# Fitting a minibinder to a bacterial STAS domain

The binder covers a mostly helical surface of a bacterial STAS domain-containing protein, where valine, leucine, alanine and methionine side chains lie among polar and charged ones. The binder itself is a 66-residue protein of helices and strands.

Target sequence: MENKNFTLNFKTSGTVTIVEFSGYLAAGVTERLVPEVESRLVQGCRNFLFDFRGVTMLESAAVAGILSTTEKIVDERQGYLAFCNLNDVSQRVLEMVGVFLYAGCFDTAEEAIAEMTD

Starting binder: DELEEALREIQRRYGDNRVVFRFDDPEAARRVERRLRRIAAADPDRSFFSLRDDDGNPVLVMARRN

Computed backbone of the complex, before any changes:
């Protein structure tokens, strides 16, 4: 398994840290996502948007990393997390594990950013 | 095998309203299991199943009633 099967791009829009996921999300996602988010939390970032527009596949190991990161942002650091652009399969998986009890879910990044900045 | 028979019975009962998680990392499995048990305990429409494959690795299932 190679990391080039997926990408993570971190951007900022105002006070929102956007993480753009793309490709086949497997175990390697956790090893990149967790430290990058922790670094931003240490720097004081508290508003995160996970944008799934480019995601084609979501494996169980990646779900574990997303859950760990959700707990760090919301439970440990009292921040806010939202998801956007989820395909039907990814949305069902994340809903089933209860992520949306703790995080927002929007159709588009634009809707999410508008809500998170006001 | 016994795992496949259990998964077929869950599919028969719940249809497409289920998600199956397979793991080769016990720590990842424990994190997902903890959350799924908590959610199922709070939601009567959800059912959680903890199964094992032939190697003893966890296979976790969350399902919802139609």
């Amino acid at each position: 398994m190679e990391n080039k099967n997926f990408t993570l791009n971190f951007k900022t829009s105002g006070t929102v840290t956007i993480v753009e996921f793309s490709g086949y999300l497997a175990a390697g996602v956790t090893e990149r996502l967790v430290p990058e988010v922790e670094s931003r939390l240490v720097q004081g970032c508290r508003n995160f948007l996970f944008d799934f527009r480019g995601v084609t596949m979501l494996e169980s190991a990646a779900v574990a990393g997303i859950l760990s990161t959700t707990e760090k942002i919301v439970d440990e650091r009292q921040g806010y997390l939202a998801f956007c652009n989820l395909n039907d399969v990814s949305q069902r998986v994340l809903e089933m594990v209860g992520v949306f009890l703790y995080a927002g879910c929007f159709d588009t990044a634009e809707e999410a950013i508008a809500e998170m900045t006001d | 095998d016994e795992l496949e028979e259990a998964l077929r019975e869950i599919q028969r009962r719940y249809g497409d309203n289920r998600v199956v998680f397979r793991f080769d990392d016990p720590e990842a499995a424990r994190r997902v299991e903890r959350r799924l048990r908590r959610i199922a305990a709070a939601d009567p429409d959800r059912s959680f199943f903890s199964l094992r494959d032939d190697d003893g690795n966890p296979v976790l299932v969350m399902a919802r009633r139609n």

All structures and binding outcomes here are computed, not measured. Each mutant is made from, and compared with, the best binder so far, called the reference.

## Val19Leu and Arg22Ser

True or false: the Val19Leu/Arg22Ser mutant binds less tightly than the starting reference.

Prediction: True, it binds less tightly. In the binder's first strand, Val19 rests against target Val93 and Met96, while the Arg22 backbone hydrogen-bonds to target Ser60. Leucine may crowd its site, but the mutant cannot be placed reliably, and either mutation could be responsible.

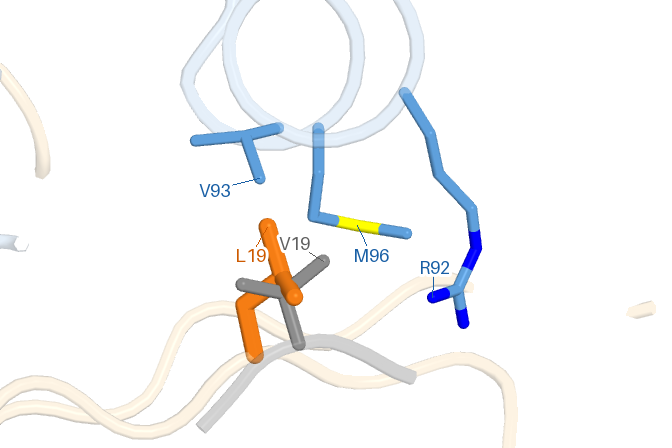
Val19Leu near target Arg92, Val93 and Met96, with the old side chain gray, the new one orange and target residues blue. Only one of the repeated predictions is pictured each time, with dashes for its possible hydrogen bonds; the description keeps to bonds found in a majority of the models.

## Ile39Val and Arg46Val

How does the Ile39Val/Arg46Val mutant compare with the reference in affinity?

Prediction: It falls far short. Binder Ile39, in the second helix, meets target Gly98, and Arg46, in the second strand, forms a salt bridge with target Glu95. Valine cannot pair with that charge, a plausible cost, although the new contacts are uncertain.

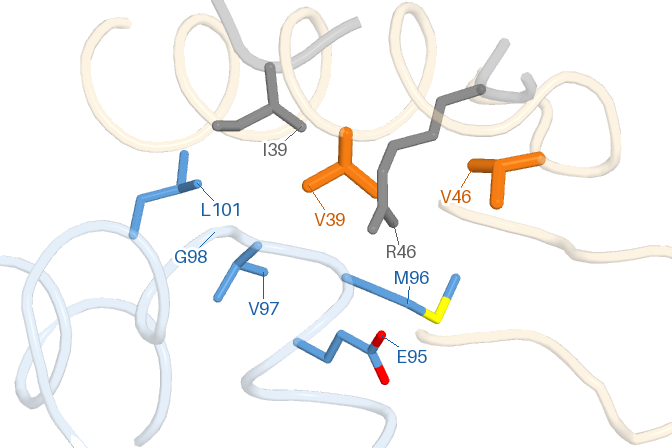
Ile39Val and Arg46Val near target Glu95, Gly98 and Leu101.

## Phe21Met, Arg38Met and Arg46Tyr

Does the Phe21Met/Arg38Met/Arg46Tyr mutant show enhanced affinity over the reference?

Prediction: No, diminished. Binder Phe21, on the first strand, lies against target Ser60, Val63, Val93 and Val97, whereas binder Arg38 has no consistent partner. No dependable complex emerges, but losing the broad aromatic ring, the Arg46 salt bridge or both could explain the decline.

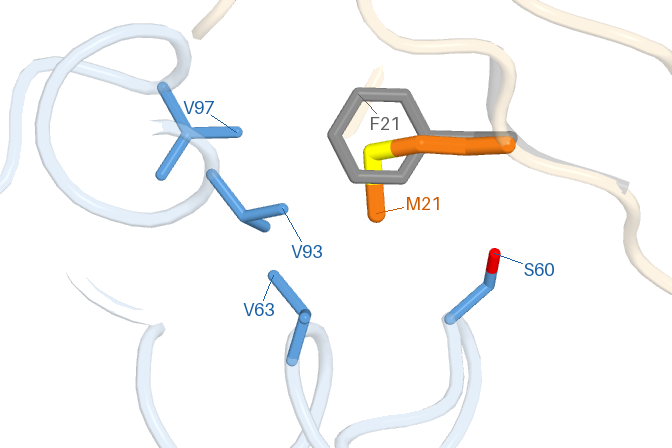
Phe21Met, overlaid on the earlier pose, among target Ser60, Val63, Val93 and Val97.

## Phe23Trp

True or false: the Phe23Trp mutant binds less tightly than the reference.

Prediction: True, binding weakens. Phe23 sits in a binder loop against target Ser60. Tryptophan is also aromatic, so its extra bulk may be the difficulty, though its placement is unresolved.

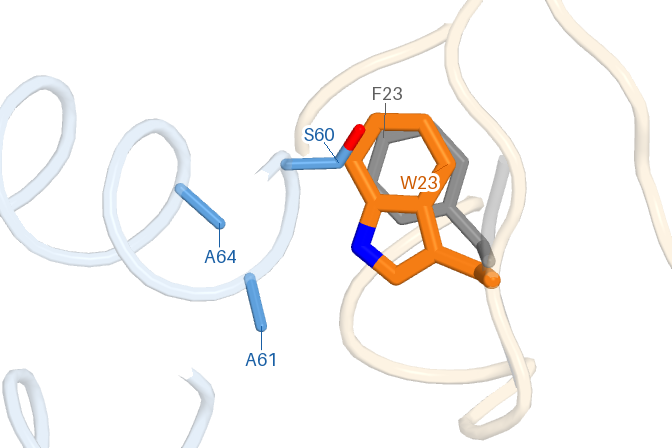
Phe23Trp beside target Ser60, Ala61 and Ala64.

## Arg34Lys and Arg35Gln

How does the affinity of the Arg34Lys/Arg35Gln mutant compare with the reference's?

Prediction: It outperforms the reference by a wide margin. On the binder's second helix, Arg35 contacts target Leu67 and Tyr102 and pairs with Glu71. Gln35 keeps Leu67, trading the others for packing against target Val97 and a hydrogen bond to its backbone. Binder Phe21 meanwhile loses its Val97 contact.

Neither residue at position 34 steadily touches the target, so glutamine is the likelier contributor, perhaps because its neutral amide satisfies a backbone group amid hydrophobic side chains. Both mutations enter the reference.

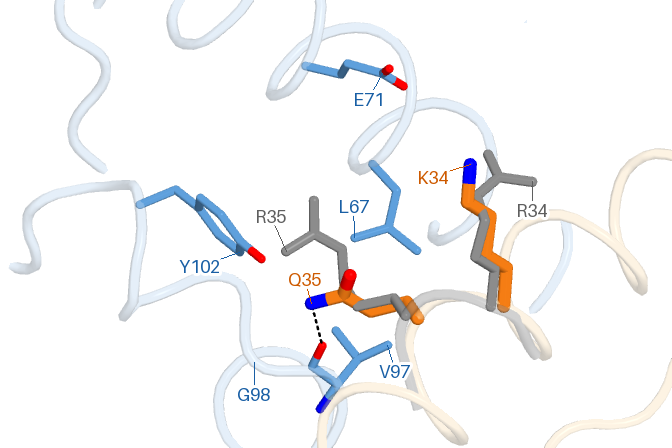
Arg35Gln and Arg34Lys with target Leu67, Glu71, Val97 and Tyr102.

## Arg22Phe, Gln35Arg and Met62Leu

Does the Arg22Phe/Gln35Arg/Met62Leu mutant show enhanced affinity?

Prediction: No, greatly diminished. In the reference, these binder positions engage target Ser60, Val97 and Met96, respectively. Giving up glutamine's hydrogen bond probably hurts, but with simultaneous mutations and no trustworthy structure, the loss cannot be apportioned.

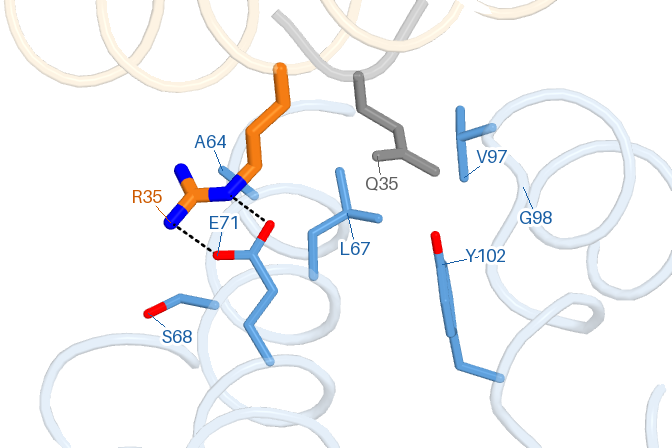
Gln35Arg near target Leu67, Glu71, Val97 and Tyr102.

## Ala28Gln and Leu36Gln

True or false: the Ala28Gln/Leu36Gln mutant binds less tightly than the reference.

Prediction: True, much less tightly. Along the binder's second helix, Ala28 grazes target Ala64 and Leu36 presses against target Val97. A polar amide would probably be a poor substitute for leucine against this nonpolar side chain, although the mutant's arrangement is uncertain and Gln28 may contribute.

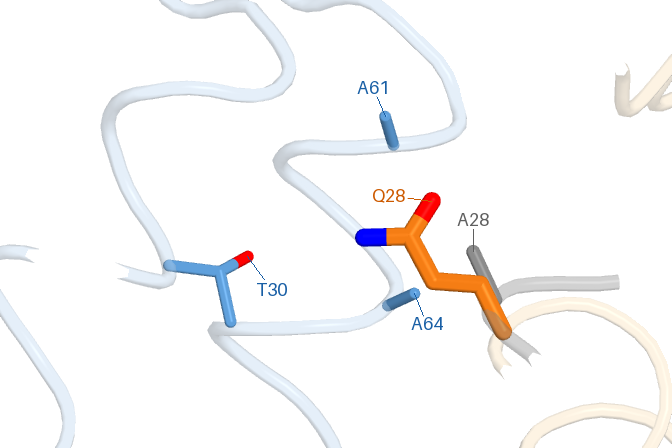
Ala28Gln near target Thr30, Ala61 and Ala64.

## Arg64Lys

How does the Arg64Lys mutant measure up to the reference?

Prediction: It falls far short. Arg64, on the binder's third strand, pairs with target Glu95 and leans on Met96. Lysine keeps only the salt bridge, and the binder shifts.

Binder Val19, Gln35 and Ile39 gain contacts, but Phe21 leaves target Val93, and Arg22 and Phe23 both leave target Ser60. Charge alone seems insufficient to hold this binder in position.

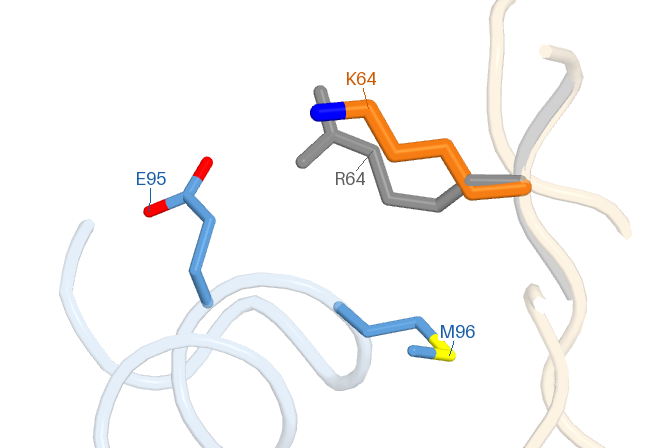
Arg64Lys by target Glu95 and Met96, with the old binder overlaid on the new pose.

## Asn17Asp, Phe23Met and Arg31Lys

Is affinity enhanced in the Asn17Asp/Phe23Met/Arg31Lys mutant?

Prediction: No, diminished. Binder loop position 17 stays peripheral, Met23 still meets target Ser60, and helical Lys31 preserves arginine's contacts with target Ala64, Leu67 and Glu71. Binder Phe21 loses target Val63. These modest differences do not clearly explain the result.

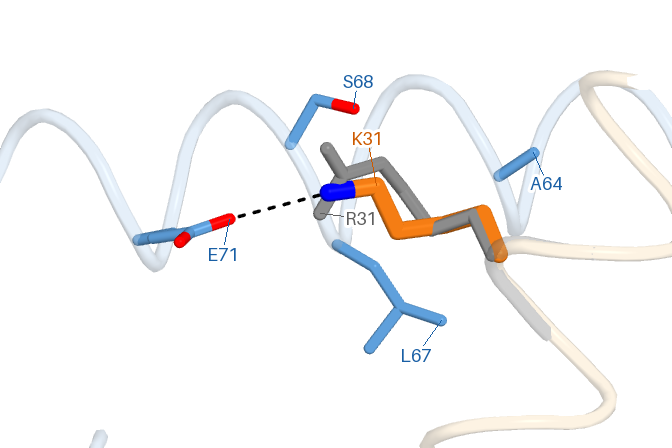
Arg31Lys with target Ala64, Leu67, Ser68 and Glu71.

## Met62Ile

True or false: the Met62Ile mutant binds less tightly than the reference.

Prediction: True, by a large margin. Met62, on the binder's third strand, contacts target Met96, whereas isoleucine meets Val97 in a shifted complex. Binder Val19 and Phe21 leave target Val93, and the backbone hydrogen bond to target Ser60 passes from Arg22 to Val20. In this setting, branched isoleucine may be unable to fit as flexible methionine does.

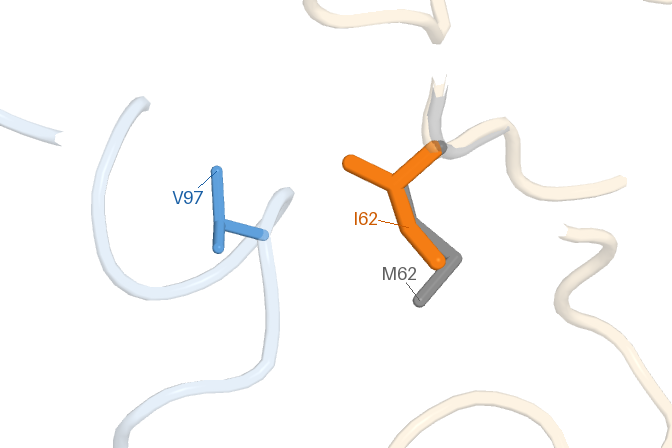
Met62Ile by target Val97, with the old binder overlaid on the new pose.

## Asn17Leu, Phe21Val and Phe23Leu

Where does the Asn17Leu/Phe21Val/Phe23Leu mutant stand against the reference?

Prediction: It falls far below it. Binder Asn17 only brushes target Met96, but both phenylalanines cover target Ser60, with Phe21 also reaching Val63 and Val93. Smaller side chains probably leave this surface underpacked, though no reliable complex confirms it.

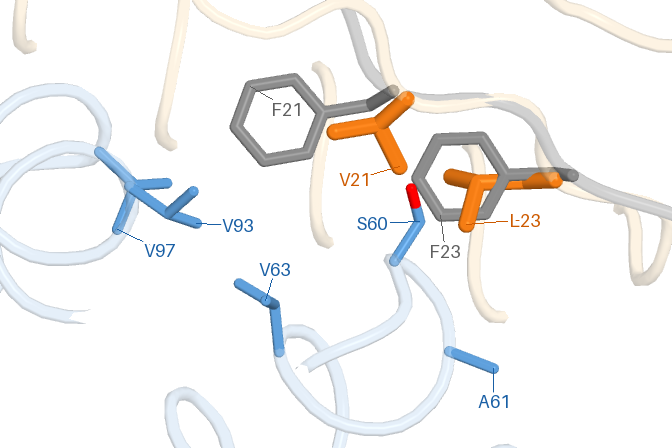
Phe21Val and Phe23Leu, overlaid on the earlier pose, near target Ser60, Val63 and Val93.

## Ile39Val

Does the Ile39Val mutant show enhanced affinity over the reference?

Prediction: Yes, enhanced. Shortened by one carbon, this helical side chain contacts target Leu101 instead of Gly98. Binder Phe21 regains target Val97 and loses Val63, suggesting that the smaller residue lets the interface settle differently.

Val39 joins the reference. Its benefit points to Arg46Val as the problem in the earlier pairing, although the background has since changed.

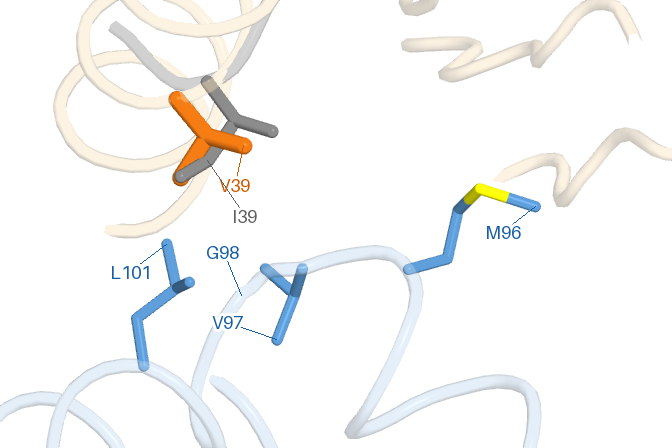
Ile39Val near target Val97, Gly98 and Leu101.

## Arg18Tyr, Arg22Pro and Ala28Asp

True or false: the Arg18Tyr/Arg22Pro/Ala28Asp mutant binds less tightly than the reference.

Prediction: False; it binds more tightly. On the binder's first strand, Arg18 only skims target Arg92 and Met96, whereas Tyr18 makes a backbone hydrogen bond to Arg92. Pro22 keeps the backbone bond to target Ser60, presumably through its carbonyl, and may stiffen the strand. Helical Asp28 sits against target Ala64 more fully than alanine does.

Binder Val19 loses target Val93, and Phe21 loses target Val97. No single mutation can be credited, and all three carry forward.

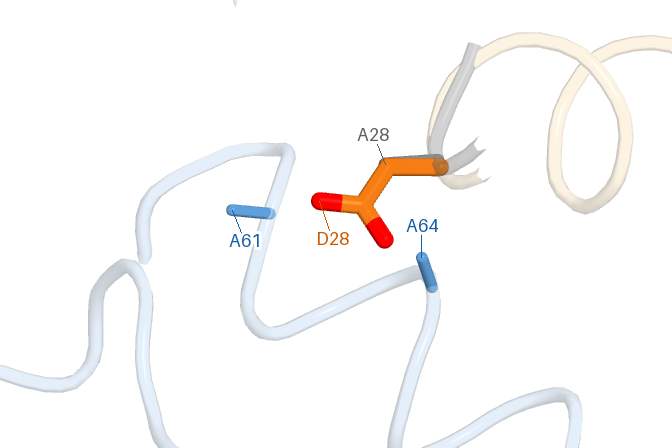
Ala28Asp beside target Ala61 and Ala64.

## Glu4Asp

How does the Glu4Asp mutant compare with the reference in affinity?

Prediction: It matches the reference closely. Neither acid at this position in the binder's first helix makes lasting contact with the target, which fits the unchanged outcome. The reference keeps Glu4.

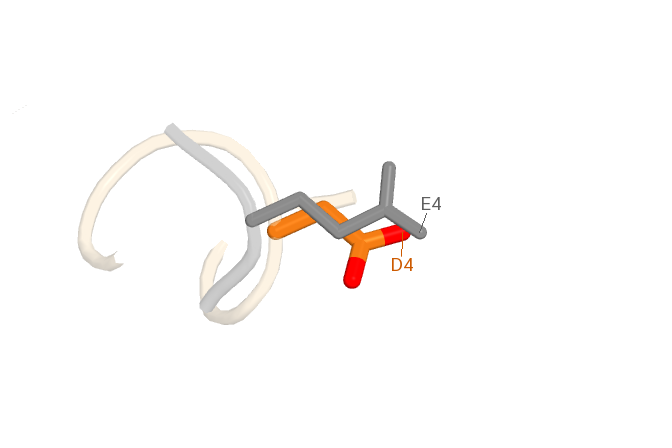
Glu4Asp, with no target residue near enough to draw.

## Arg64Lys in the current reference

Does Arg64Lys enhance affinity in this background?

Prediction: No, affinity is comparable. Lysine now preserves both the salt bridge to target Glu95 and the packing against Met96. The mutations adopted since its earlier test may steady the binder enough to tolerate it. The reference keeps Arg64.

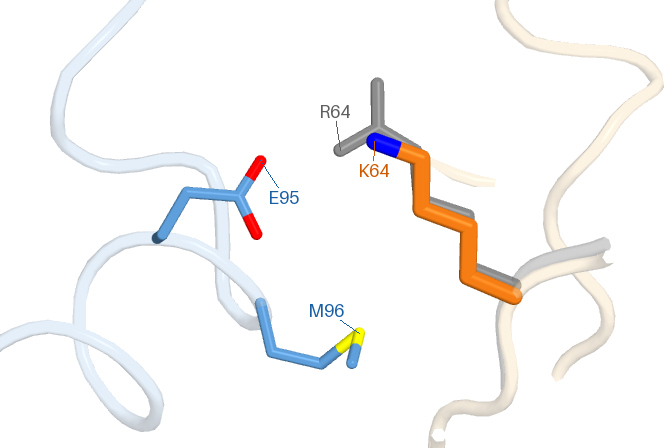
Arg64Lys beside target Glu95 and Met96.

## Lys34Arg and Ser50Pro

True or false: the Lys34Arg/Ser50Pro mutant binds less tightly than the reference.

Prediction: False; binding is roughly equal. Binder Arg34 turns a glancing contact with target Glu71 into a salt bridge, while binder Arg38 loses its packing against target Tyr102. Position 50, in the second strand, remains without a steady partner. The gain and loss may cancel, and neither mutation is kept.

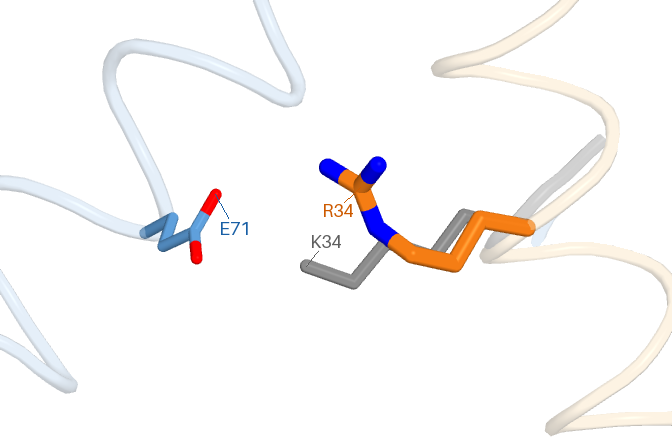
Lys34Arg beside target Glu71.

## Arg8Ala and Met62Ile

How does the Arg8Ala/Met62Ile mutant fare against the reference?

Prediction: It is a close match. Position 8, in the binder's first helix, stays outside the interface. Ile62 now retains methionine's contact with target Met96, and binder Phe21 gains target Val63. Tolerance of isoleucine thus appears to depend on the surrounding sequence. The reference is unchanged.

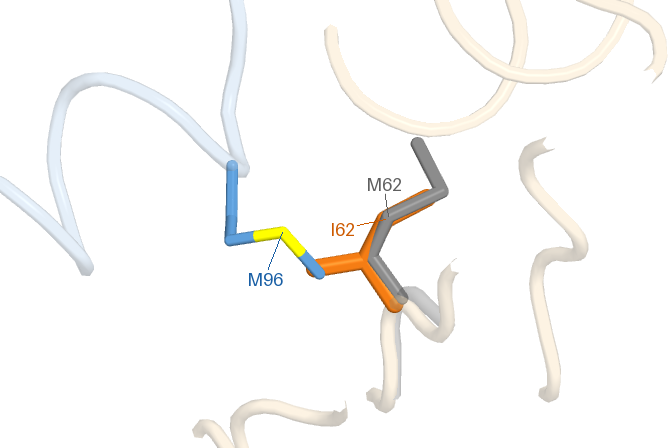
Met62Ile beside target Met96.

## Val19Trp and Val32Gln

Does the Val19Trp/Val32Gln mutant show enhanced affinity?

Prediction: No, sharply diminished. Binder Val19 fits against target Arg92 and Met96, and Val32, on the second helix, against target Val63, Ala64 and Leu67. The new contacts cannot be established, but tryptophan may be too large for the first site and glutamine too polar for the second.

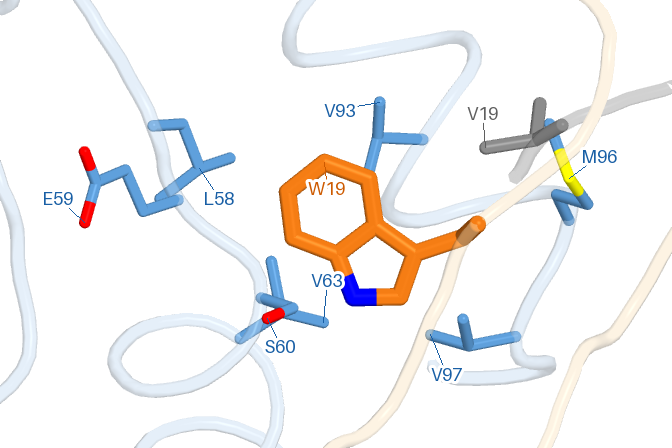
Val19Trp near target Ser60, Val93, Met96 and Val97.

## Pro22Gln and Arg46Asp

True or false: the Pro22Gln/Arg46Asp mutant binds less tightly than the reference.

Prediction: True, it binds less tightly. Binder Gln22 retains the backbone bond to target Ser60. In this reference Arg46 hydrogen-bonds to the backbone of target Glu95 and Met96, and aspartate loses those contacts. Binder Arg38 also stops packing against target Tyr102. A short acid cannot replace a long hydrogen-bond donor, which probably matters, though losing proline's rigidity may too.

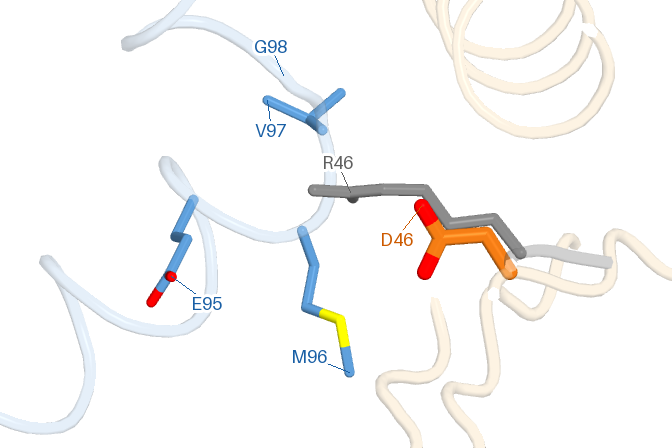
Arg46Asp near target Glu95, Met96, Val97 and Gly98.

## The resulting binder

The best design carries Arg18Tyr, Arg22Pro, Ala28Asp, Arg34Lys, Arg35Gln and Ile39Val, and is predicted to bind far better than the starting one.

Its sequence: DELEEALREIQRRYGDNYVVFPFDDPEDARRVEKQLRRVAAADPDRSFFSLRDDDGNPVLVMARRN

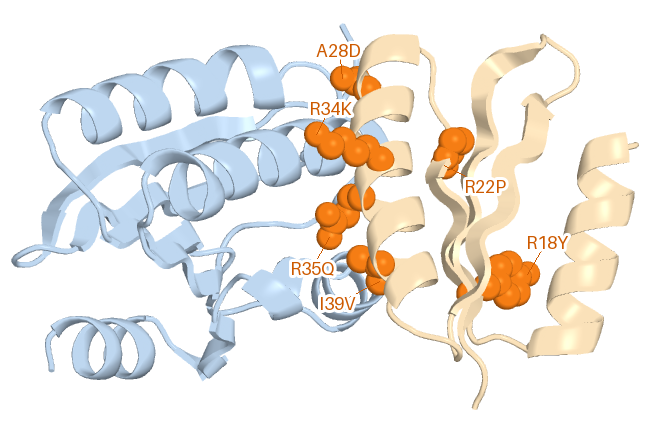
The whole complex, with the target pale blue, the binder pale orange and side chains that differ from the start as orange spheres.

## What does this target want from a binder?

The predictions favor a closely fitted hydrophobic center. Binder Phe21 and Phe23 cover target Ser60, with Phe21 extending to Val93. Binder Val19, Val32 and Leu36 meet target Met96, Leu67 and Val97, respectively, and valine is preferred to isoleucine at position 39, beside target Leu101.

Around that center, they favor hydrogen bonds involving backbone. Binder Gln35 reaches the main chain of target Val97, and Arg46 that of Glu95 and Met96, while the binder's own backbone at Tyr18 and Pro22 engages target Arg92 and Ser60. Met62 and Arg64 are the safer binder residues opposite target Met96 and Glu95, since isoleucine and lysine are tolerated only in the later background.

The predictions argue against extra bulk at binder positions 19 and 23, smaller replacements for the phenylalanines, polar residues at 32 and 36, and removing Arg46. Most of these warnings come from combined mutations, so they are less certain for any one position.